A binder for this site on ribonuclease P protein component 4, from Candidatus Aenigmatarchaeota archaeon, faces a problem of mixed chemistry. The target's helices present hydrophobic side chains interspersed with arginines, so nonpolar surface must be buried without stranding positive charge. The starting design was an acidic, two-helix minibinder of 66 residues. Every complex described here was a model, and every outcome a prediction drawn from such models, not a measurement.

Target sequence: MKAARSRSRRPQAWTNIAKERIGILVSLAEKEAKRHPERTKRYVDLARRIGMRYNVRLDKGTRIRICKECSSFLIPGYNCTVRTRSDKQSLVVTCNKCGSVKRYPYSKEKKA

Starting binder: QEEEKKSARLKAALSEINDKLLTALEEVFDEIEKRGPDEDEEEDFLRLTDALASALSLIDLAEKLQ

Modelled complex:
Amino acid sequence: MKAARSRSRRPQAWTNIAKERIGILVSLAEKEAKRHPERTKRYVDLARRIGMRYNVRLDKGTRIRICKECSSFLIPGYNCTVRTRSDKQSLVVTCNKCGSVKRYPYSKEKKA
Amino acid sequence: QEEEKKSARLKAALSEINDKLLTALEEVFDEIEKRGPDEDEEEDFLRLTDALASALSLIDLAEKLQ
């Protein structure tokens, strides 16, 4: 028996458009992060809201560079601190604006 | 001197337009999230986000000019 799973009325084209728009917003946030940090937060917020609405996840590299607490775009050495813990093989990212701390396994880019 | 002053005014004006576009997009999306809008409103919203990218490209161009 197949469970009735209602797909969104949205065609795949809307998901693709949303992906492109999210990419644009994240790129704008990166470009503006130092000069217009308040506008950057608005770009990031909008990208996250579009992703939630159209079921599009930000890619892994992008998610690491966004503070989930305050929506800042994180630039190491400018508004966040990135430390490696080689004894735990993890990356520790601290947002200097809100103090949020996130740990990431640092083998995420083994092939590069 | 006078050229730098004109460039600064243009950059400020484009930045203001960008902020207004962003505000408008945020307000439209607030309505979409609140009401649960139909296909046409969501497509219009997605098209409007492209306008934001165009506006910022103009700001980038203005920064590179004389």
């Amino acid at each position: 028996m197949k469970a009735a799973r209602s797909r969104s009325r949205r065609p795949q084209a809307w998901t693709n458009i949303a992906k492109e728009r999210i990419g644009i917003l994240v790129s704008l946030a990166e470009k503006e992060a130092k000069r217009h940090p308040e506008r950057t937060k608005r770009y990031v917020d909008l990208a996250r809201r579009i992703g939630m609405r159209y079921n599009v996840r930000l890619d892994k590299g992008t998610r690491i560079r966004i503070c989930k607490e305050c929506s800042s775009f994180l630039i190491p050495g400018y508004n966040c601190t990135v430390r490696t813990r080689s004894d735990k093989q993890s990356l520790v990212v601290t947002c200097n604006k809100c103090g949020s701390v996130k740990r990431y396994p640092y083998s995420k880019e083994k092939k590069a | 001197q006078e050229e730098e002053k004109k460039s600064a005014r243009l950059k400020a004006a484009l930045s203001e337009i960008n902020d207004k576009l962003l505000t408008a997009l945020e307000e439209v999306f607030d309505e979409i999230e609140k009401r649960g809008p139909d296909e046409d409103e969501e497509e219009d919203f997605l098209r409007l986000t492209d306008a934001l990218a165009s506006a910022l490209s103009l700001i980038d161009l203005a920064e590179k000019l004389q």

## Tryptophan at 56

The first variant put tryptophan in place of binder Leu56, which lay against target Leu28. It ranked level with the starting design, which remained the reference, the best design so far. The indole reached target Ile24 as well as Leu28, but binder Ala53 lost Ile24, so one contact may simply have replaced another.

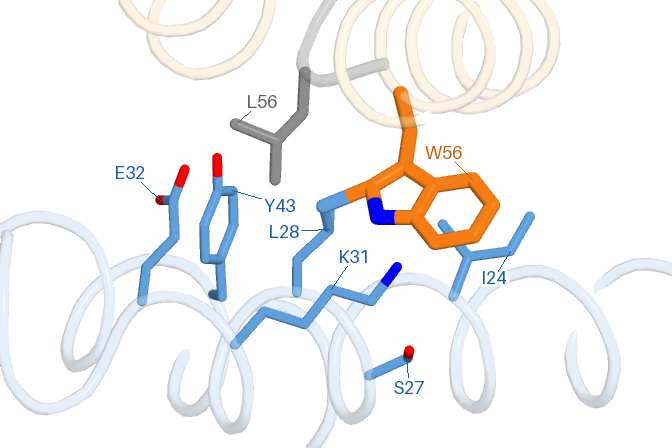
Tryptophan in place of Leu56 near target Ile24 and Leu28, with the old side chain gray, the new one orange and target residues blue. Only one of the repeated predictions is pictured each time, with dashes for its possible hydrogen bonds; some don't hold up in repeat predictions, and the text doesn't count them.

## Positions 29, 38, 50 and 56

This variant had valine in place of Phe29, serine in place of Asp38, tryptophan in place of Asp50 and phenylalanine in place of Leu56. Phe29 had covered target Leu46, Arg49, Ile50 and Arg53, Asp50 and Leu56 had met target Arg21 and Leu28 respectively, and Asp38 had no steady partner.

Predicted affinity was essentially unchanged. Val29 gave up target Ile50 and Arg53, Trp50 stayed on Arg21, and Phe56 added Lys31. Losses and gains may have cancelled.

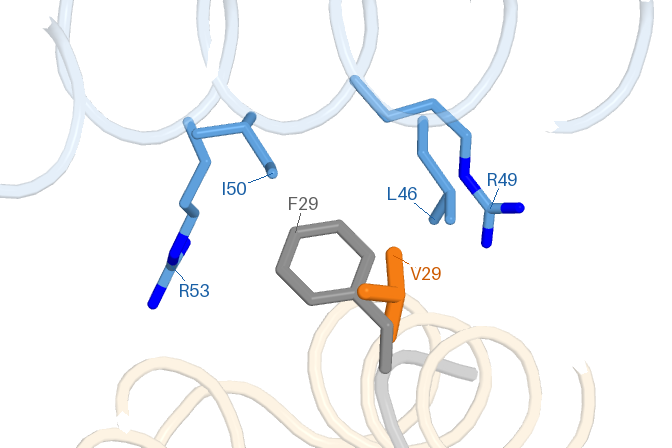
Valine in place of Phe29, with target Leu46, Arg49, Ile50 and Arg53.

## Aspartate at 22

Aspartate went in place of binder Leu22, which nestled against target Arg42 and Tyr43. The variant ranked far worse and could not be placed on the target with confidence. Although an acid might seem suited to an arginine neighbor, this position probably needs to cover the tyrosine ring and the arginine's aliphatic stem, where a carboxylate would be costly to bury.

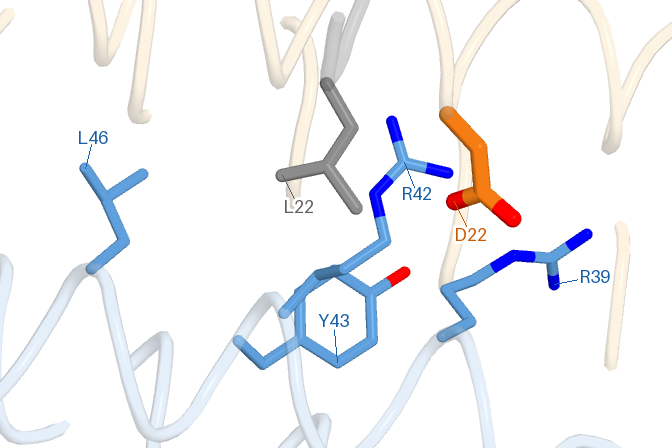
Aspartate in place of Leu22, laid onto the earlier pose beside target Arg42 and Tyr43.

## Serine at 46

Binder Leu46 touched target Ile17, Ala18 and Tyr54, with a backbone hydrogen bond to Arg21. With serine in its place, the calculation showed no clear preference. Ser46 hydrogen-bonded to target Arg21 but shed the hydrophobic contacts. Binder Phe45 and Thr49 picked up target Arg21 and Ile24 respectively, perhaps compensating.

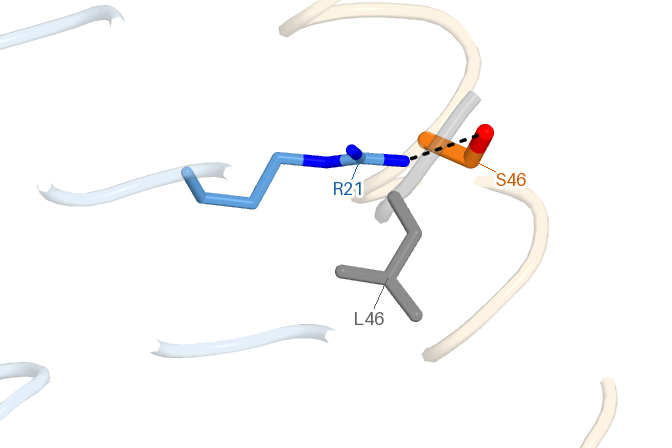
Serine in place of Leu46 near target Arg21, with the old binder laid onto the new pose.

## Tryptophan at 22

Next came tryptophan in place of Leu22, the binder residue resting on target Arg42 and Tyr43. This was a poorer predicted binder, and its pose was too uncertain to interpret. Taken with the aspartate result, it suggested that the position needs a nonpolar side chain of limited bulk.

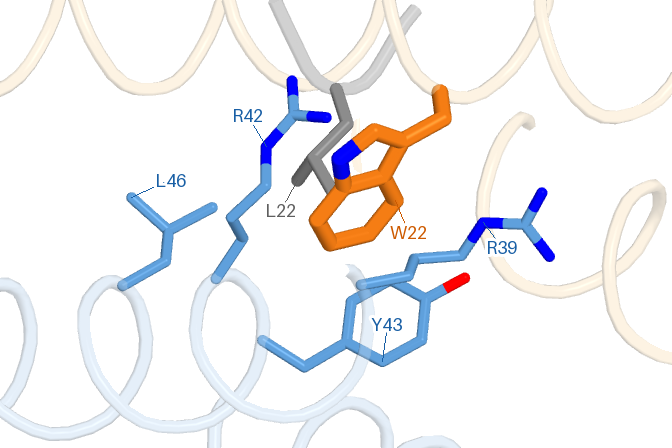
Tryptophan in place of Leu22, laid onto the earlier pose beside target Arg42 and Tyr43.

## Positions 15, 29, 35 and 38

The mutations were asparagine in place of Ser15, tryptophan in place of Phe29, tyrosine in place of Arg35 and serine in place of Asp38. Ser15 had hydrogen-bonded to target Arg39, Phe29 had occupied the patch around target Leu46 and Ile50, and the others had no lasting contacts.

The ranking hardly moved. Asn15 preserved the hydrogen bond, while Tyr35 and Ser38 stayed unengaged. Trp29 extended to target Tyr54, but binder Phe45 lost target Ile50, possibly offsetting the gain.

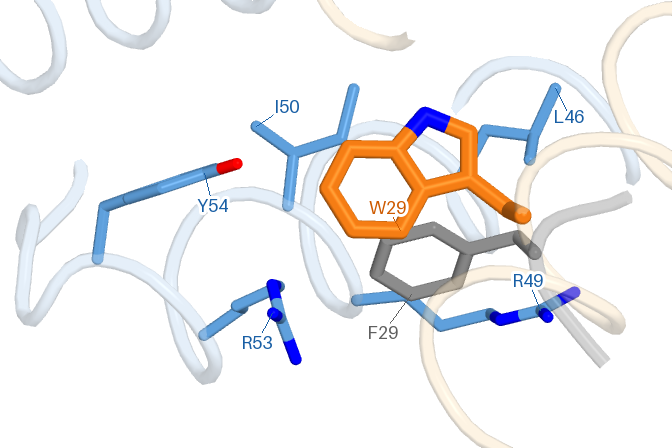
Tryptophan in place of Phe29, with target Leu46, Arg49, Ile50, Arg53 and Tyr54.

## Methionine at 32

Methionine was tried in place of Ile32, which only grazed target Arg53 from late in the binder's first helix. Predicted affinity increased, and the variant became the reference. Met32 settled against Arg53, plausibly because its longer, flexible chain reached where isoleucine could not. On the second helix, binder Leu52 gained target Leu28 and Leu56 gained Ser27 and Lys31, so the benefit may not have been purely local.

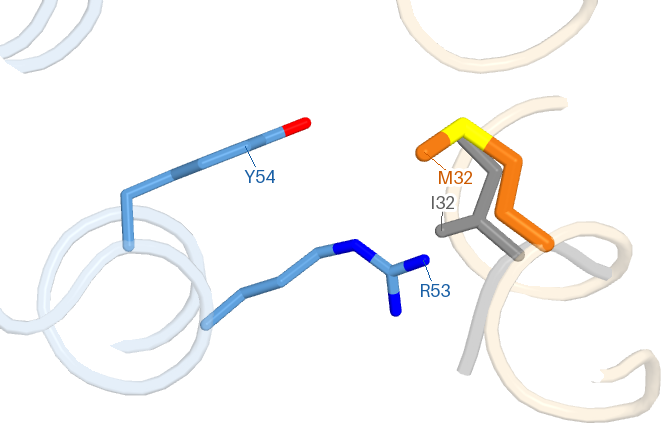
Methionine in place of Ile32, with target Arg53 and Tyr54.

## Lysine at 31

Binder Glu31 had no steady contact with the target. Lysine in its place was disfavored by the calculation. Lys31 found no partner either, but the pose shifted and binder Glu42 lost its salt bridge to target Arg53. Reversing a charge near so basic a target may have been responsible, though no direct contact explained the result.

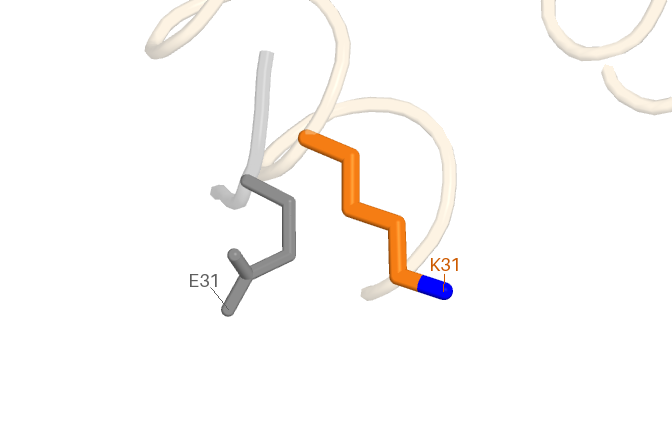
Lysine in place of Glu31, with no target residue close enough to draw.

## Positions 18, 39, 46 and 60

This variant combined methionine in place of Asn18, alanine in place of Glu39, isoleucine in place of Leu46 and glutamine in place of Asp60. In the reference, Asn18 brushed target Arg39 and Tyr43, Glu39 lay on target Trp14, Leu46 met target Trp14 and Ile17, and Asp60 paired with target Lys31.

The set was predicted to stabilize the complex and was carried forward. In a shifted pose, Met18 lay along target Arg39, and Ile46 held target Ile17 with a backbone hydrogen bond to Arg21. Ala39 disengaged and Gln60 scarcely reached target Lys31, while binder Glu42 gained bonds to target Arg10 and Trp14. No single mutation could be credited.

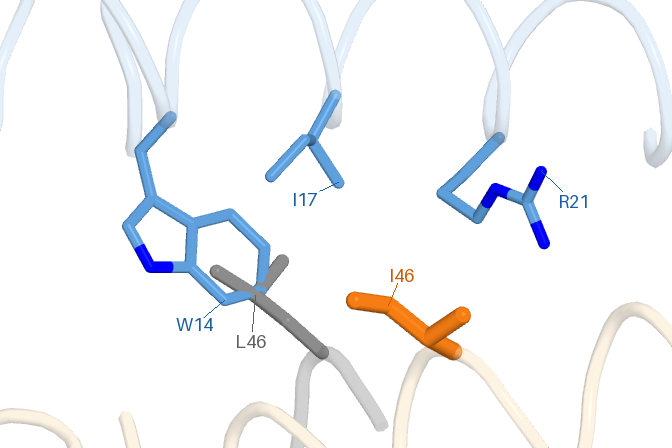
Isoleucine in place of Leu46, with target Trp14, Ile17 and Arg21.

## Proline at 42

Proline went in place of binder Glu42, which now formed a salt bridge with target Arg10 and both leaned on and hydrogen-bonded to Trp14. Predicted affinity decreased. Pro42 made no steady contact, so the likely cost was leaving that part of the target uncovered. Proline may also have strained the binder's second helix.

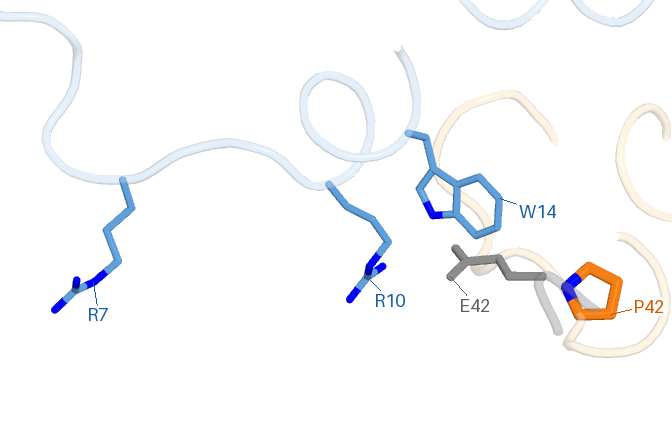
Proline in place of Glu42, with target Arg7, Arg10 and Trp14.

## Positions 19, 37, 38 and 56

Here the binder had arginine in place of Asp19, aspartate in place of Pro37, glutamate in place of Asp38 and tyrosine in place of Leu56. Asp19 had paired with target Arg39. In the loop, Pro37 had skimmed target Arg5, Arg53 and Tyr54, and Asp38 had touched Arg5. Leu56 had spanned target Leu28, Lys31 and Glu32.

The combination ranked worse. Arg19 set a positive charge beside target Arg39, the loop residues made little contact, and Tyr56 moved to target Ile24 and Leu28. Exchanging a salt bridge for repulsion was a plausible cause, but was not tested alone.

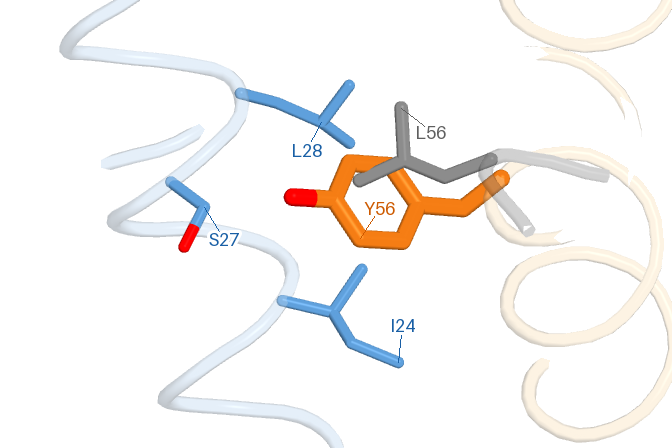
Tyrosine in place of Leu56 near target Ile24, Ser27 and Leu28, with the old binder laid onto the new pose.

## Tyrosine at 29

Tyrosine was introduced in place of binder Phe29, whose ring sat on target Leu46, Arg49, Ile50 and Arg53. The calculation favored it, making this the new reference. Tyr29 kept target Leu46, Arg49 and Ile50 but lost Arg53, and no new hydrogen bond appeared. A hydroxyl might suit the polar rim of this patch, but the contacts did not account for the gain.

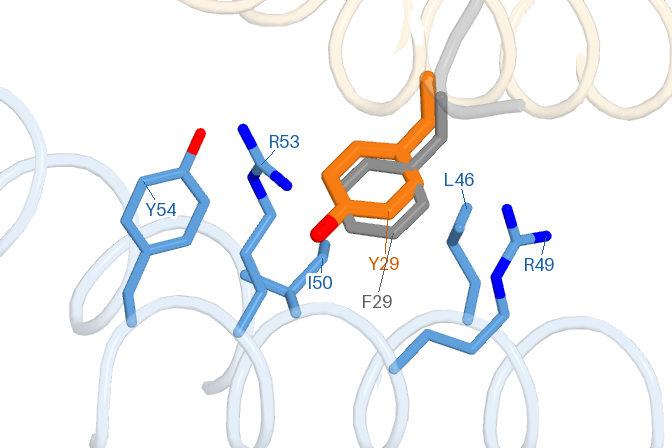
Tyrosine in place of Phe29, with target Leu46, Arg49, Ile50, Arg53 and Tyr54.

## Positions 22, 26, 30 and 33

The first helix received phenylalanine in place of Leu22, leucine in place of Glu26, histidine in place of Asp30 and leucine in place of Glu33. Leu22 had contacted target Arg39, Arg42 and Tyr43. Glu26 had formed a salt bridge with target Arg42, as Asp30 and Glu33 had with Arg49.

Predicted affinity fell sharply. Phe22 and Leu26 reached target Leu46 and Leu33 met Arg53, but His30 had no partner and the salt bridges were gone. The new packing probably could not repay leaving those arginines unpaired, although extra bulk at 22 may also have hurt.

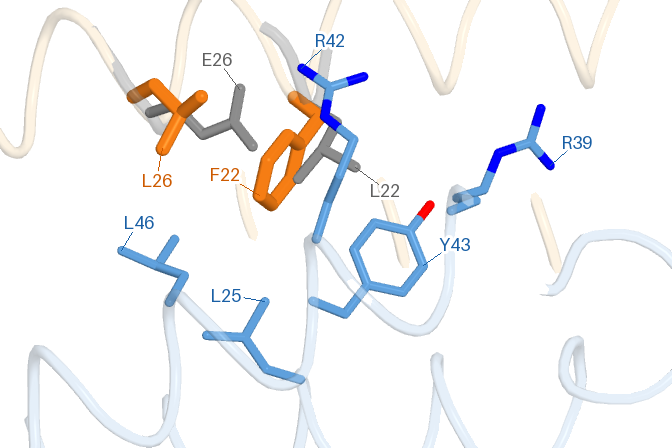
Phenylalanine in place of Leu22 and leucine in place of Glu26, with target Arg39, Arg42, Tyr43 and Leu46.

## Valine at 42

Valine was placed at binder position 42 in place of Glu42, which in the current reference simply rested on target Trp14. The result was a better predicted binder and became the reference. Val42 touched both target Trp14 and Ile17, and binder Pro37 closed onto target Trp14 and Tyr54. A compact hydrophobe apparently suited this cluster better than an unpaired carboxylate.

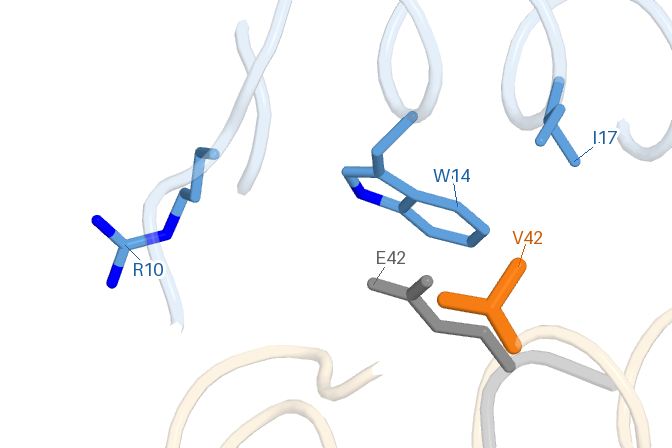
Valine in place of Glu42, with target Arg10, Trp14 and Ile17.

## Arginine at 17

With arginine in place of binder Ile17, which had no steady partner on the target, predicted affinity stayed about the same. Arg17 made no contact either and was not kept. The position presumably lay clear of the interface.

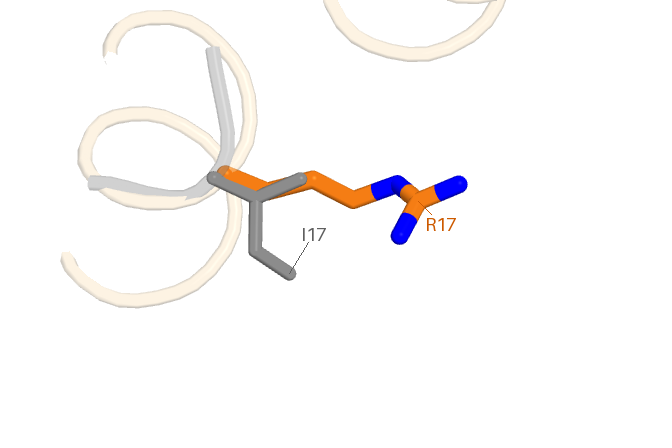
Arginine in place of binder Ile17, with no target residue close enough to draw.

## Histidine at 42

Histidine in place of Val42 altered the binder residue touching target Trp14 and Ile17. It was predicted to destabilize the complex. His42 lay against Trp14 and hydrogen-bonded to it but lost Ile17, suggesting that the polar bond was worth less than valine's nonpolar fit.

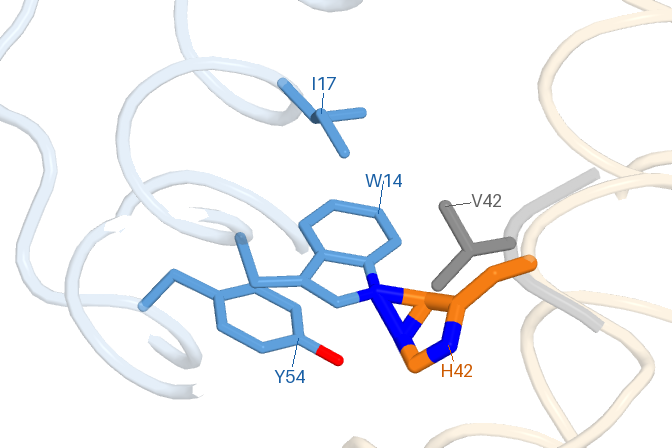
Histidine in place of Val42, with target Trp14, Ile17 and Tyr54.

## What this target wants

The best design was the variant that introduced Val42, which also carried Met18, Tyr29, Met32, Ala39, Ile46 and Gln60. It ranked far better than the start, with a confidently predicted interface.

Final binder: QEEEKKSARLKAALSEIMDKLLTALEEVYDEMEKRGPDADEVEDFIRLTDALASALSLIQLAEKLQ

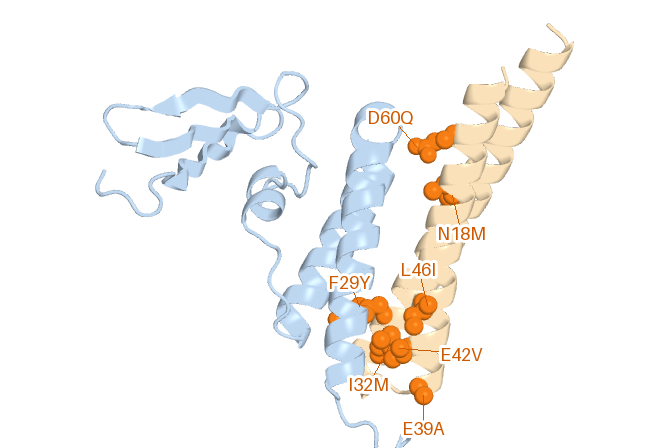
The final complex, with the target pale blue, the binder pale orange and side chains that differ from the start as orange spheres.

The predictions favored a first helix that alternates packing with charge pairing. On the binder, that meant leucine at 22 against target Arg39, Arg42 and Tyr43, and tyrosine at 29 over target Leu46 and Ile50. Alongside them, binder Asp19 paired with target Arg39, Glu26 with Arg42, and Asp30 and Glu33 with Arg49, although these acids were only ever changed in groups.

Near the binder's loop, the calculations preferred flexible methionine at 32 and compact valine at 42, which finally joined Pro37 around target Trp14. Further along, binder Phe45, Ile46, Thr49 and Asp50 surrounded target Arg21, while Leu52 and Leu56 covered target Leu28. Positions 46 and 56 appeared more forgiving.

The changes to avoid, on these predictions, were aspartate or tryptophan at binder position 22, proline or histidine at 42, lysine at 31, and combinations that stripped away the acids facing the target's arginines.